User: A tryptophan sits among histidines and lysines on the helical face of my target, an archaeal PIN domain-containing protein. What suits a nanobody binding there?

Target: MKYFFDTYALFEIIGRNKNYEKFSNEEIATSTLNLGELYYGLLKNHGKKIAIHWFNKFKNSTIPINENTIRRGMDFKFENRQKKFSFVDCVGYAAARNHSLMFLTGDNEFGGIPGVEFVK

Starting nanobody: EVQLVESGGGLVQPGGSLRLSCAASGRISNVDLMGWYRQAPGKGRELVAGIIDEGGDTGYADSVKGRFTISRDNAKNTLYLQMNSLRPEDTAVYYCAFELGGLGGRSARLRDYWGQGTLVTVSS

Co-folded model of the target and the binder:
């Protein structure tokens, strides 16, 4: 595993965005929180059957979130409070750092932040 | 190597119908989802309709629900999209994809076959 897929990246890989094609052979790592956001977005846009399909595809691709992950994520959120990162973004970033994964995102606000692979 | 080939696109007036076909050139085992995607000019690609292989359940984007019907013919390895009551907003390149199941590991890998696309233009 090389990359932690944030919610944006999950949507782009399942939608087969051309710029994400190079990640199609990668083992996917993400968090249960990111899958929750994916599930909700798919519920809104494609209905429950499709949302369940993709949730189930990735349910075993999560890395753990523990107390350290949460505190590290919230420290990061506070240090970057002017960038308007969400709770899930910051916890996901901390999870990626704790597991030596690159944080894969299409959010420009992560520009210049260490350990980020920015692809839009 | 399996190839997917879409056909049935073309120019149609609003309110018209088209039937898209997606033929696989060979056997594909371990398919989880068969889907039609579309990409309109200047927009991202979106799932339009899918069939979940286990159980045969279907799902549709809200924008096409009630107008489009996805179906399959497993004997011919062919996926169909019947598009009725077409609107100018349905103008896009339509792609089919067959998503393969996992290899039984802890982390998913996304494996699939894609077609090259067929253009649907809905215009007066």
């Amino acid at each position: 595993m090389k990359y932690f897929f944030d919610t944006y990246a999950l949507f782009e890989i399942i939608g087969r965005n051309k710029n994400y094609e190079k990640f199609s052979n990668e083992e996917i790592a993400t968090s249960t929180l990111n899958l929750g956001e994916l599930y909700y977005g798919l519920l809104k846009n494609h209905g429950k059957k499709i949302a369940i399909h993709w949730f189930n595809k990735f349910k075993n691709s999560t890395i753990p979130i523990n107390e350290n992950t949460i505190r590290r994520g919230m420290d990061f959120k506070f240090e970057n409070r002017q960038k308007k990162f969400s709770f899930v973004d910051c916890v996901g970033y901390a999870a990626a750092r704790n597991h030596s994964l690159m944080f894969l995102t299409g959010d420009n606000e992560f520009g210049g932040i260490p350990g980020v692979e920015f692809v839009k | 190597e399996v190839q997917l080939v879409e056909s049935g696109g073309g120019l149609v007036q609003p309110g018209g119908s088209l039937r898209l076909s997606c033929a696989a050139s060979g056997r594909i085992s371990n398919v989880d989802l068969m889907g039609w995607y579309r990409q309109a000019p200047g927009k991202g690609r979106e799932l339009v309709a899918g069939i979940i292989d286990e159980g045969g359940d279907t799902g549709y984007a809200d924008s096409v629900k009630g107008r489009f019907t996805i179906s399959r013919d497993n004997a011919k390895n062919t996926l169909y999209l019947q598009m009725n009551s077409l609107r100018p907003e349905d103008t896009a390149v339509y792609y089919c994809a067959f998503e393969l199941g996992g290899l039984g590991g802890r982390s998913a890998r996304l494996r699939d076959y894609w077609g090259q696309g067929t253009l649907v233009t809905v215009s007066s």

Model: That is the target's Trp54, which the nanobody approaches with CDR1 and CDR3. Structures and outcomes here are computed, with each substitution's effect inferred from a predicted interface rather than measured. Numbering is sequential along each chain, and the parent means the best design so far.

User: In CDR3, Leu100's backbone bonds to target Lys57, Ala108's to target Ile28 and Ser61, and Leu110 touches target Ile13 and Trp54. What's the verdict on L100S/A108P/L110K?

Model: Unfavorable: predicted binding is weaker, and no reliable pose emerges. Proline cannot donate a backbone hydrogen bond, and lysine brings charge to a hydrophobic patch, so either could contribute.

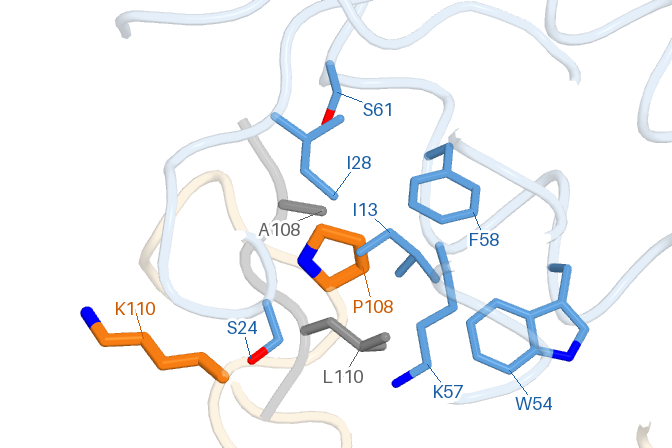
A108P and L110K near target Ile13, Ile28 and Trp54, with old side chains gray, new ones orange and target residues blue. Only one of the repeated predictions is pictured each time, with dashes for its possible hydrogen bonds; a bond that most other predictions lack is treated as absent in the text.

User: CDR3's Ser107 rests against target Glu27. Which way does affinity move with S107F?

Model: Sharply upward in the prediction, making this the parent. The ring keeps Glu27 and reaches target Met1, Ala29, Ser61 and Ile63, probably covering nonpolar surface that serine leaves open. The nanobody's Arg106 also gains bonds to the target backbone.

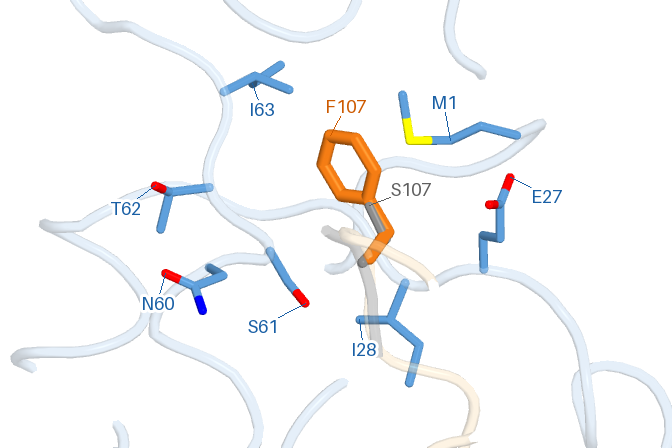
S107F with target Met1, Glu27, Ser61 and Ile63.

User: Nearby Arg109 bonds to target Asn25's backbone and pairs with target Glu27. Is R109Y stronger or weaker than the parent?

Model: Much weaker, as modelled. Tyrosine lies along target Asn25 to Glu27 and hydrogen-bonds to Glu27, but loses the salt bridge and backbone bond. This acidic loop may suit a flexible cation better than a ring.

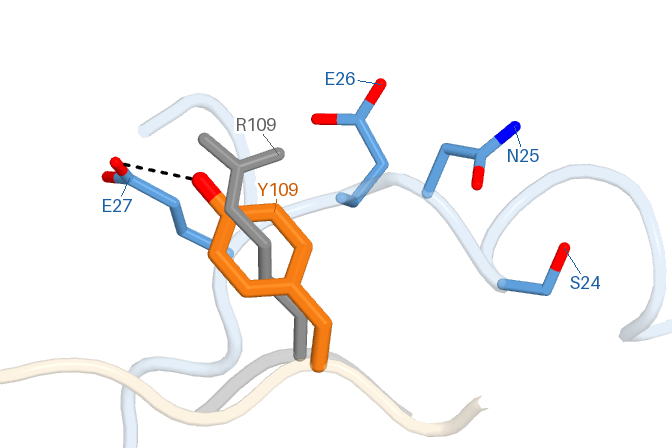
R109Y beside target Asn25, Glu26 and Glu27.

User: CDR1's Asp32 and CDR3's Glu99 pair with target Lys57, which Gly101 grazes. Glu99 also contacts target His53 and Trp54. True or false: D32E/E99I/G101D weakens binding.

Model: True, predicted binding falls steeply. Glu32 and Asp101 both pair with Lys57, while Ile99 keeps only Trp54. Losing a polar group at 99 or a flexible glycine at 101 may cost more than the new salt bridge repays.

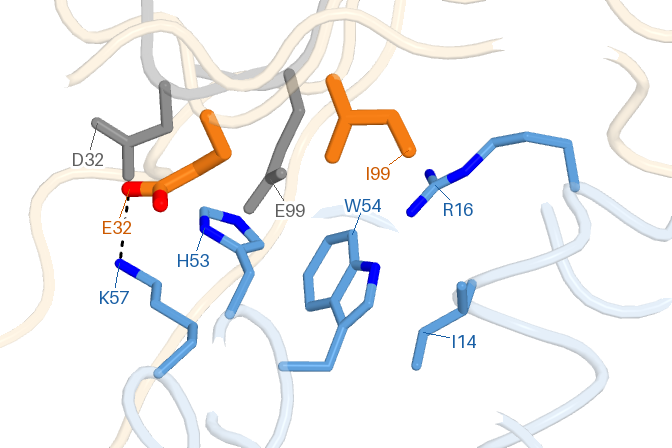
E99I and D32E near target His53, Trp54 and Lys57.

User: CDR1's Leu33 touches target His53 and Trp54, CDR2's Ile52 touches target Lys49 and His53, and Ala108 sits against target Lys57 and Phe58. Does L33F/I52F/A108Y make the nanobody less effective?

Model: Yes, far less by prediction. Phe52 and Tyr108 retain the old contacts, and Tyr108 adds a bond to Lys57, but Phe33 trades Trp54 for target Ile50. The nanobody's Arg106 and Arg109 lose polar contacts too, suggesting that the added bulk disturbs the fit.

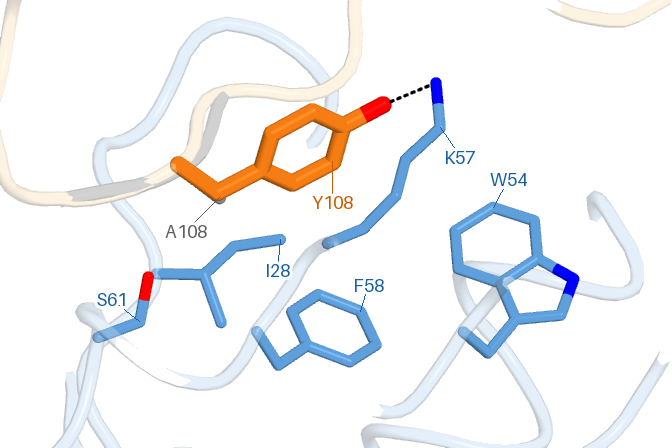
A108Y among target Ile28, Lys57, Phe58 and Ser61.

User: CDR2's Gly59 skims target His46 and Ile50, Phe107 covers the target's Met1 patch, and Leu110 meets target Ile13, Arg16 and Trp54. How does G59T/F107L/L110A fare?

Model: Very unfavorably: expected binding is much weaker, with no dependable placement. Shrinking two hydrophobic contacts is a plausible cause, though threonine could also crowd the helix.

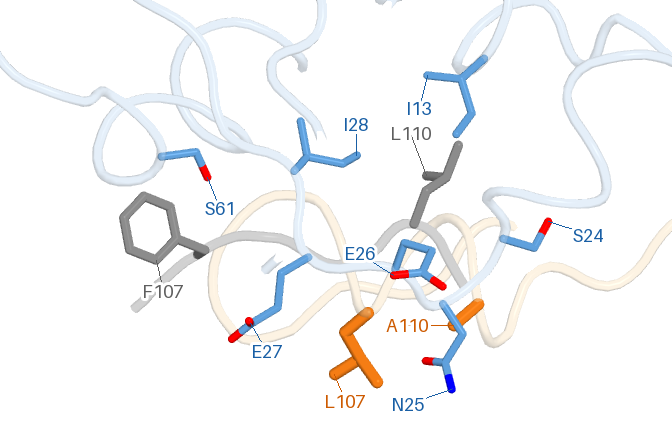
F107L and L110A, laid onto the parent's pose, near target Ile13, Glu27 and Ile28.

User: Asp32 pairs with target Lys57, CDR3's Leu103 has no lasting contact, and Leu110 lies by target Ile13 and Trp54. Where does affinity go with D32E/L103P/L110I?

Model: Upward in the prediction, and all three carry forward. Glu32 keeps the salt bridge and adds target His53, while Pro103 stays clear of the target. Ile110 extends its contacts to target Ile14, Ile28 and Phe58. Its branched shape may fill this pocket better, although its contribution isn't isolated.

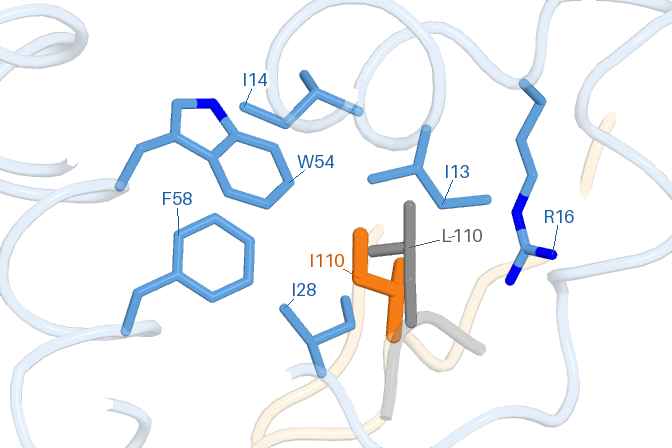
L110I among target Ile13, Ile14, Ile28, Trp54 and Phe58.

User: Glu32 now pairs with target Lys57, CDR2's Asp57 pairs with target Lys49, and Arg109 touches target Asn25. Is E32Y/D57Q/R109M stronger or weaker?

Model: Far weaker in the model, which finds no convincing pose. Three charges disappear together, including both partners of those lysines, so the combined loss may be responsible.

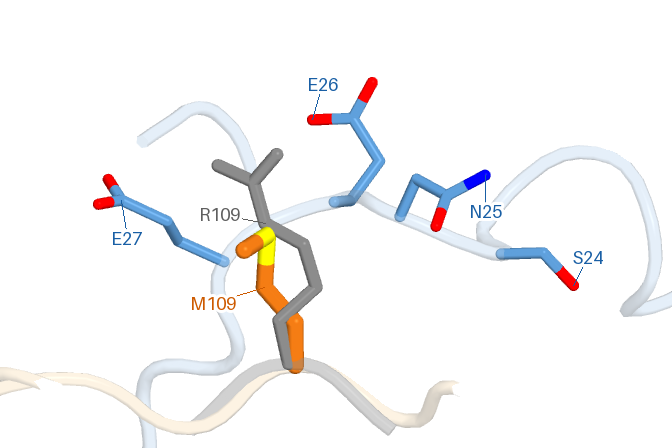
R109M near target Asn25, Glu26 and Glu27.

User: Leu33 leans on target His53 and Trp54, Gly59 skims target His46 and Ile50, and CDR3's Asp112 pairs with target Arg16. True or false: L33P/G59L/D112E weakens binding.

Model: True, the predicted drop is large and the pose uncertain. Glutamate preserves the charge, so proline distorting CDR1 or leucine crowding the helix seems likelier, though neither is singled out.

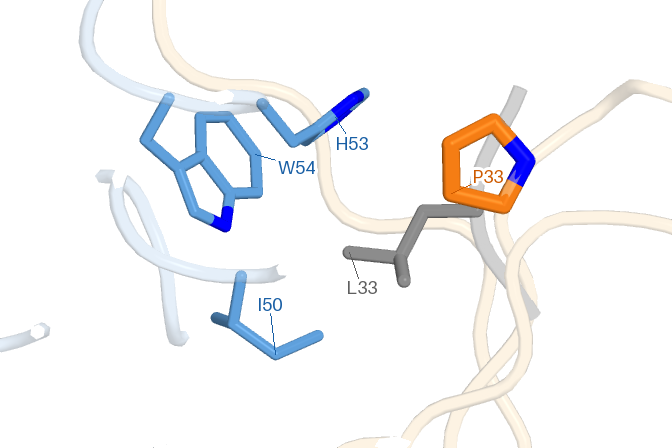
L33P, laid onto the parent's pose, near target Ile50, His53 and Trp54.

User: Does L33H alone, replacing that contact with target His53 and Trp54, make binding less effective?

Model: Yes, markedly so in the prediction. Histidine keeps His53 but loses Trp54, and the nanobody's Glu32 and Ile52 each lose a contact. Leucine's nonpolar shape probably fits against the tryptophan better than a polar ring does.

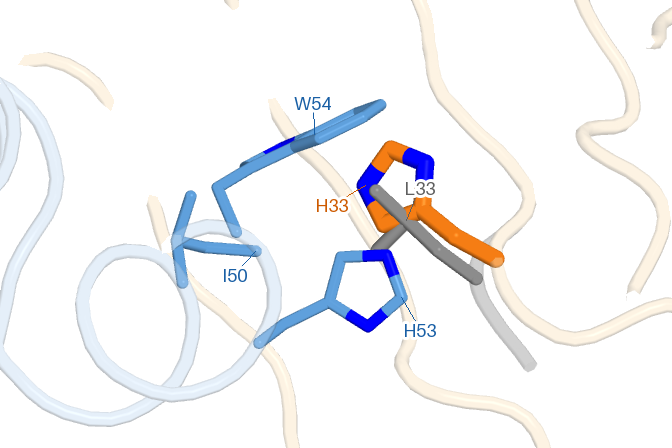
L33H beside target Ile50, His53 and Trp54.

User: CDR1's Ser29 and CDR2's Asp53 make no steady contact, while Glu99 engages target His53, Trp54 and Lys57. What's the verdict on S29F/D53V/E99Y?

Model: Favorable: predicted binding is stronger, and this becomes the parent. Phe29 and Val53 remain off the interface. Tyr99 lies against Trp54 and hydrogen-bonds to target Ile14's backbone, although the salt bridges from positions 32 and 99 to Lys57 disappear. A ring with a polar tip may suit this spot, but the other substitutions could help indirectly.

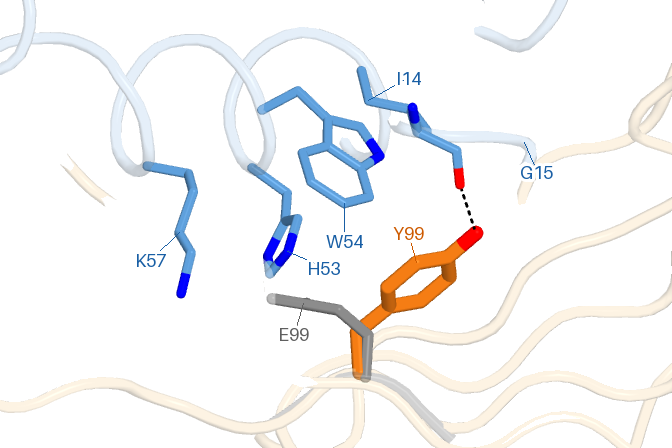
E99Y near target Ile14, His53, Trp54 and Lys57.

User: The nanobody's Asp57 touches target Lys49 and forms a salt bridge with it. Which way does affinity move with D57Y?

Model: Computed affinity stays about level, so the parent keeps aspartate. Tyrosine still rests against Lys49, and a few contacts appear elsewhere. Either the salt bridge contributes little or the extra packing offsets its loss.

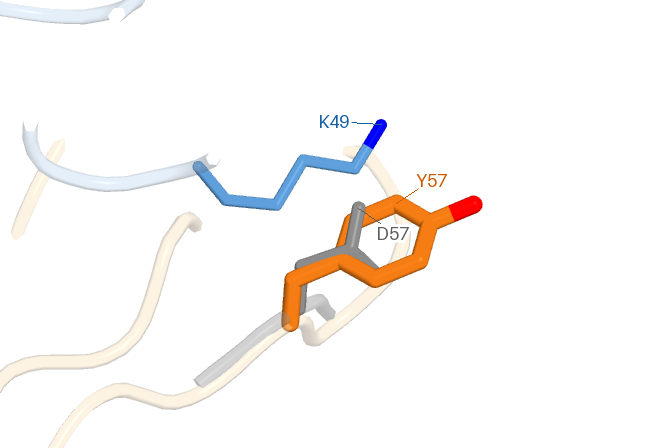
D57Y beside target Lys49.

User: Leu33 touches target His53 and Trp54, Phe107 covers target Met1, Ala29, Ser61 and Ile63, and Ile110 meets target Ile13, Ile14, Ile28 and Phe58. Is L33I/F107T/I110L stronger or weaker?

Model: Much weaker by prediction, with no trustworthy pose. Three hydrophobic contacts change together. Losing the ring at 107 is a reasonable suspect, given what it added over serine.

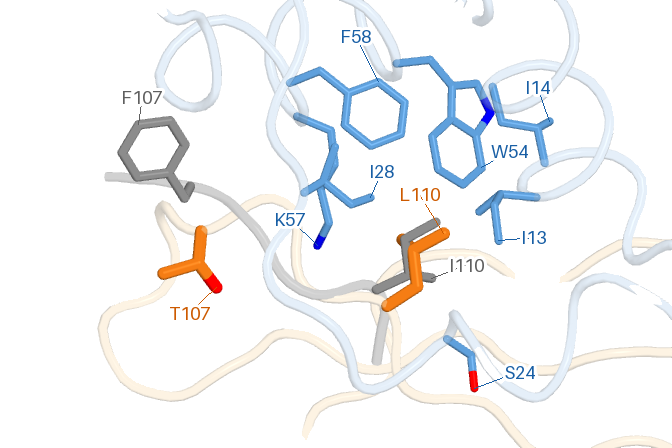
I110L and F107T near target Ile13, Ile14, Ile28 and Phe58.

User: Ile52 touches target His53, Ile110 occupies its pocket, and Asp112 pairs with target Arg16. True or false: I52V/I110L/D112A weakens binding.

Model: True, and the modelled loss is large. Val52 only brushes the helix, Leu110 trades target Ile28 and Phe58 for Trp54, and Ala112 has no lasting contact. Arg16 loses its acidic partner and lies near the nanobody's framework Arg45, so repulsion may compound looser packing.

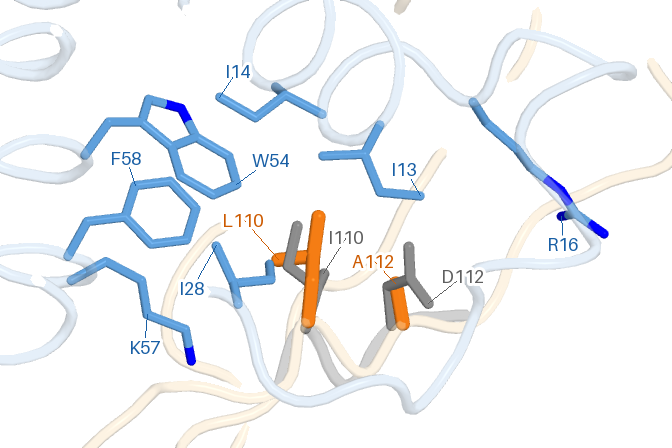
I110L and D112A near target Ile13, Arg16, Ile28 and Trp54.

User: CDR3's Gly105 grazes target Asn60, while Phe107 and Ile110 hold the target's Met1 patch and Ile13 pocket. Does G105S/F107T/I110L make binding less effective?

Model: Yes, predicted binding weakens, and the pose shifts. Ser105's backbone bonds to target Lys57 and Ser61, Thr107 moves to target Ser24 through Glu26, and Leu110 touches only Trp54 and Phe58. The nanobody's Ala108 loses its backbone bond to target Ile28. The new bonds apparently cannot replace the original seating of CDR3.

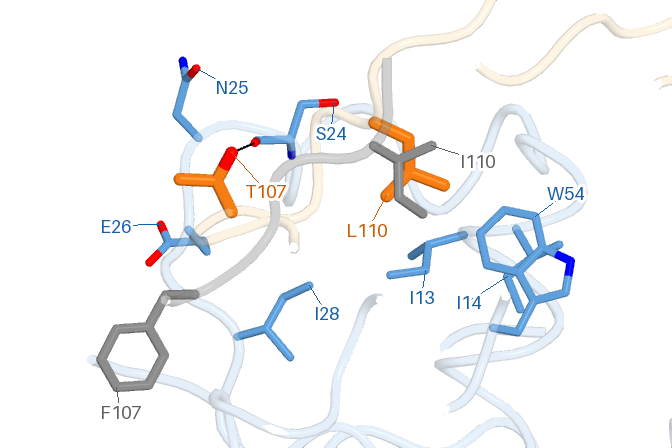
F107T and I110L, with the parent laid onto the new pose, near target Ser24, Asn25, Glu26 and Trp54.

User: Which design is best overall?

Model: The one carrying S29F/D32E/D53V/E99Y/L103P/S107F/L110I. Its interface is confidently modelled, and it is predicted to bind far better than the starting nanobody.

Final nanobody: EVQLVESGGGLVQPGGSLRLSCAASGRIFNVELMGWYRQAPGKGRELVAGIIVEGGDTGYADSVKGRFTISRDNAKNTLYLQMNSLRPEDTAVYYCAFYLGGPGGRFARIRDYWGQGTLVTVSS

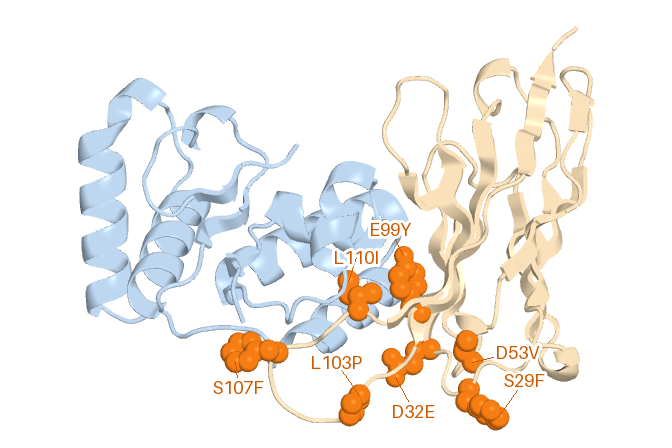
The final complex, with the target pale blue, the nanobody pale orange and side chains that differ from the start as orange spheres.

User: So what does this target want from a binder?

Model: The predictions favor well-fitted hydrophobic contacts, mostly from CDR3. Single substitutions give the clearest support for phenylalanine at 107 over target Met1 and Ile63, leucine at 33 against target His53 and Trp54, and arginine at 109 by the target's acidic loop.

Combined substitutions suggest isoleucine at 110 in the target's Ile13, Ile14, Ile28 and Phe58 pocket, tyrosine at 99 beside Trp54, and aspartate at 112 opposite target Arg16. They also favor keeping isoleucine at 52 and a small alanine at 108, whose backbone bonds to target Ile28 and Ser61. Position 57 accepts aspartate or tyrosine.

The predictions argue against histidine at 33, tyrosine at 109 and smaller side chains at 107. More tentatively, avoid proline at 33 or 108, bulk at 59, and lysine or alanine at 110.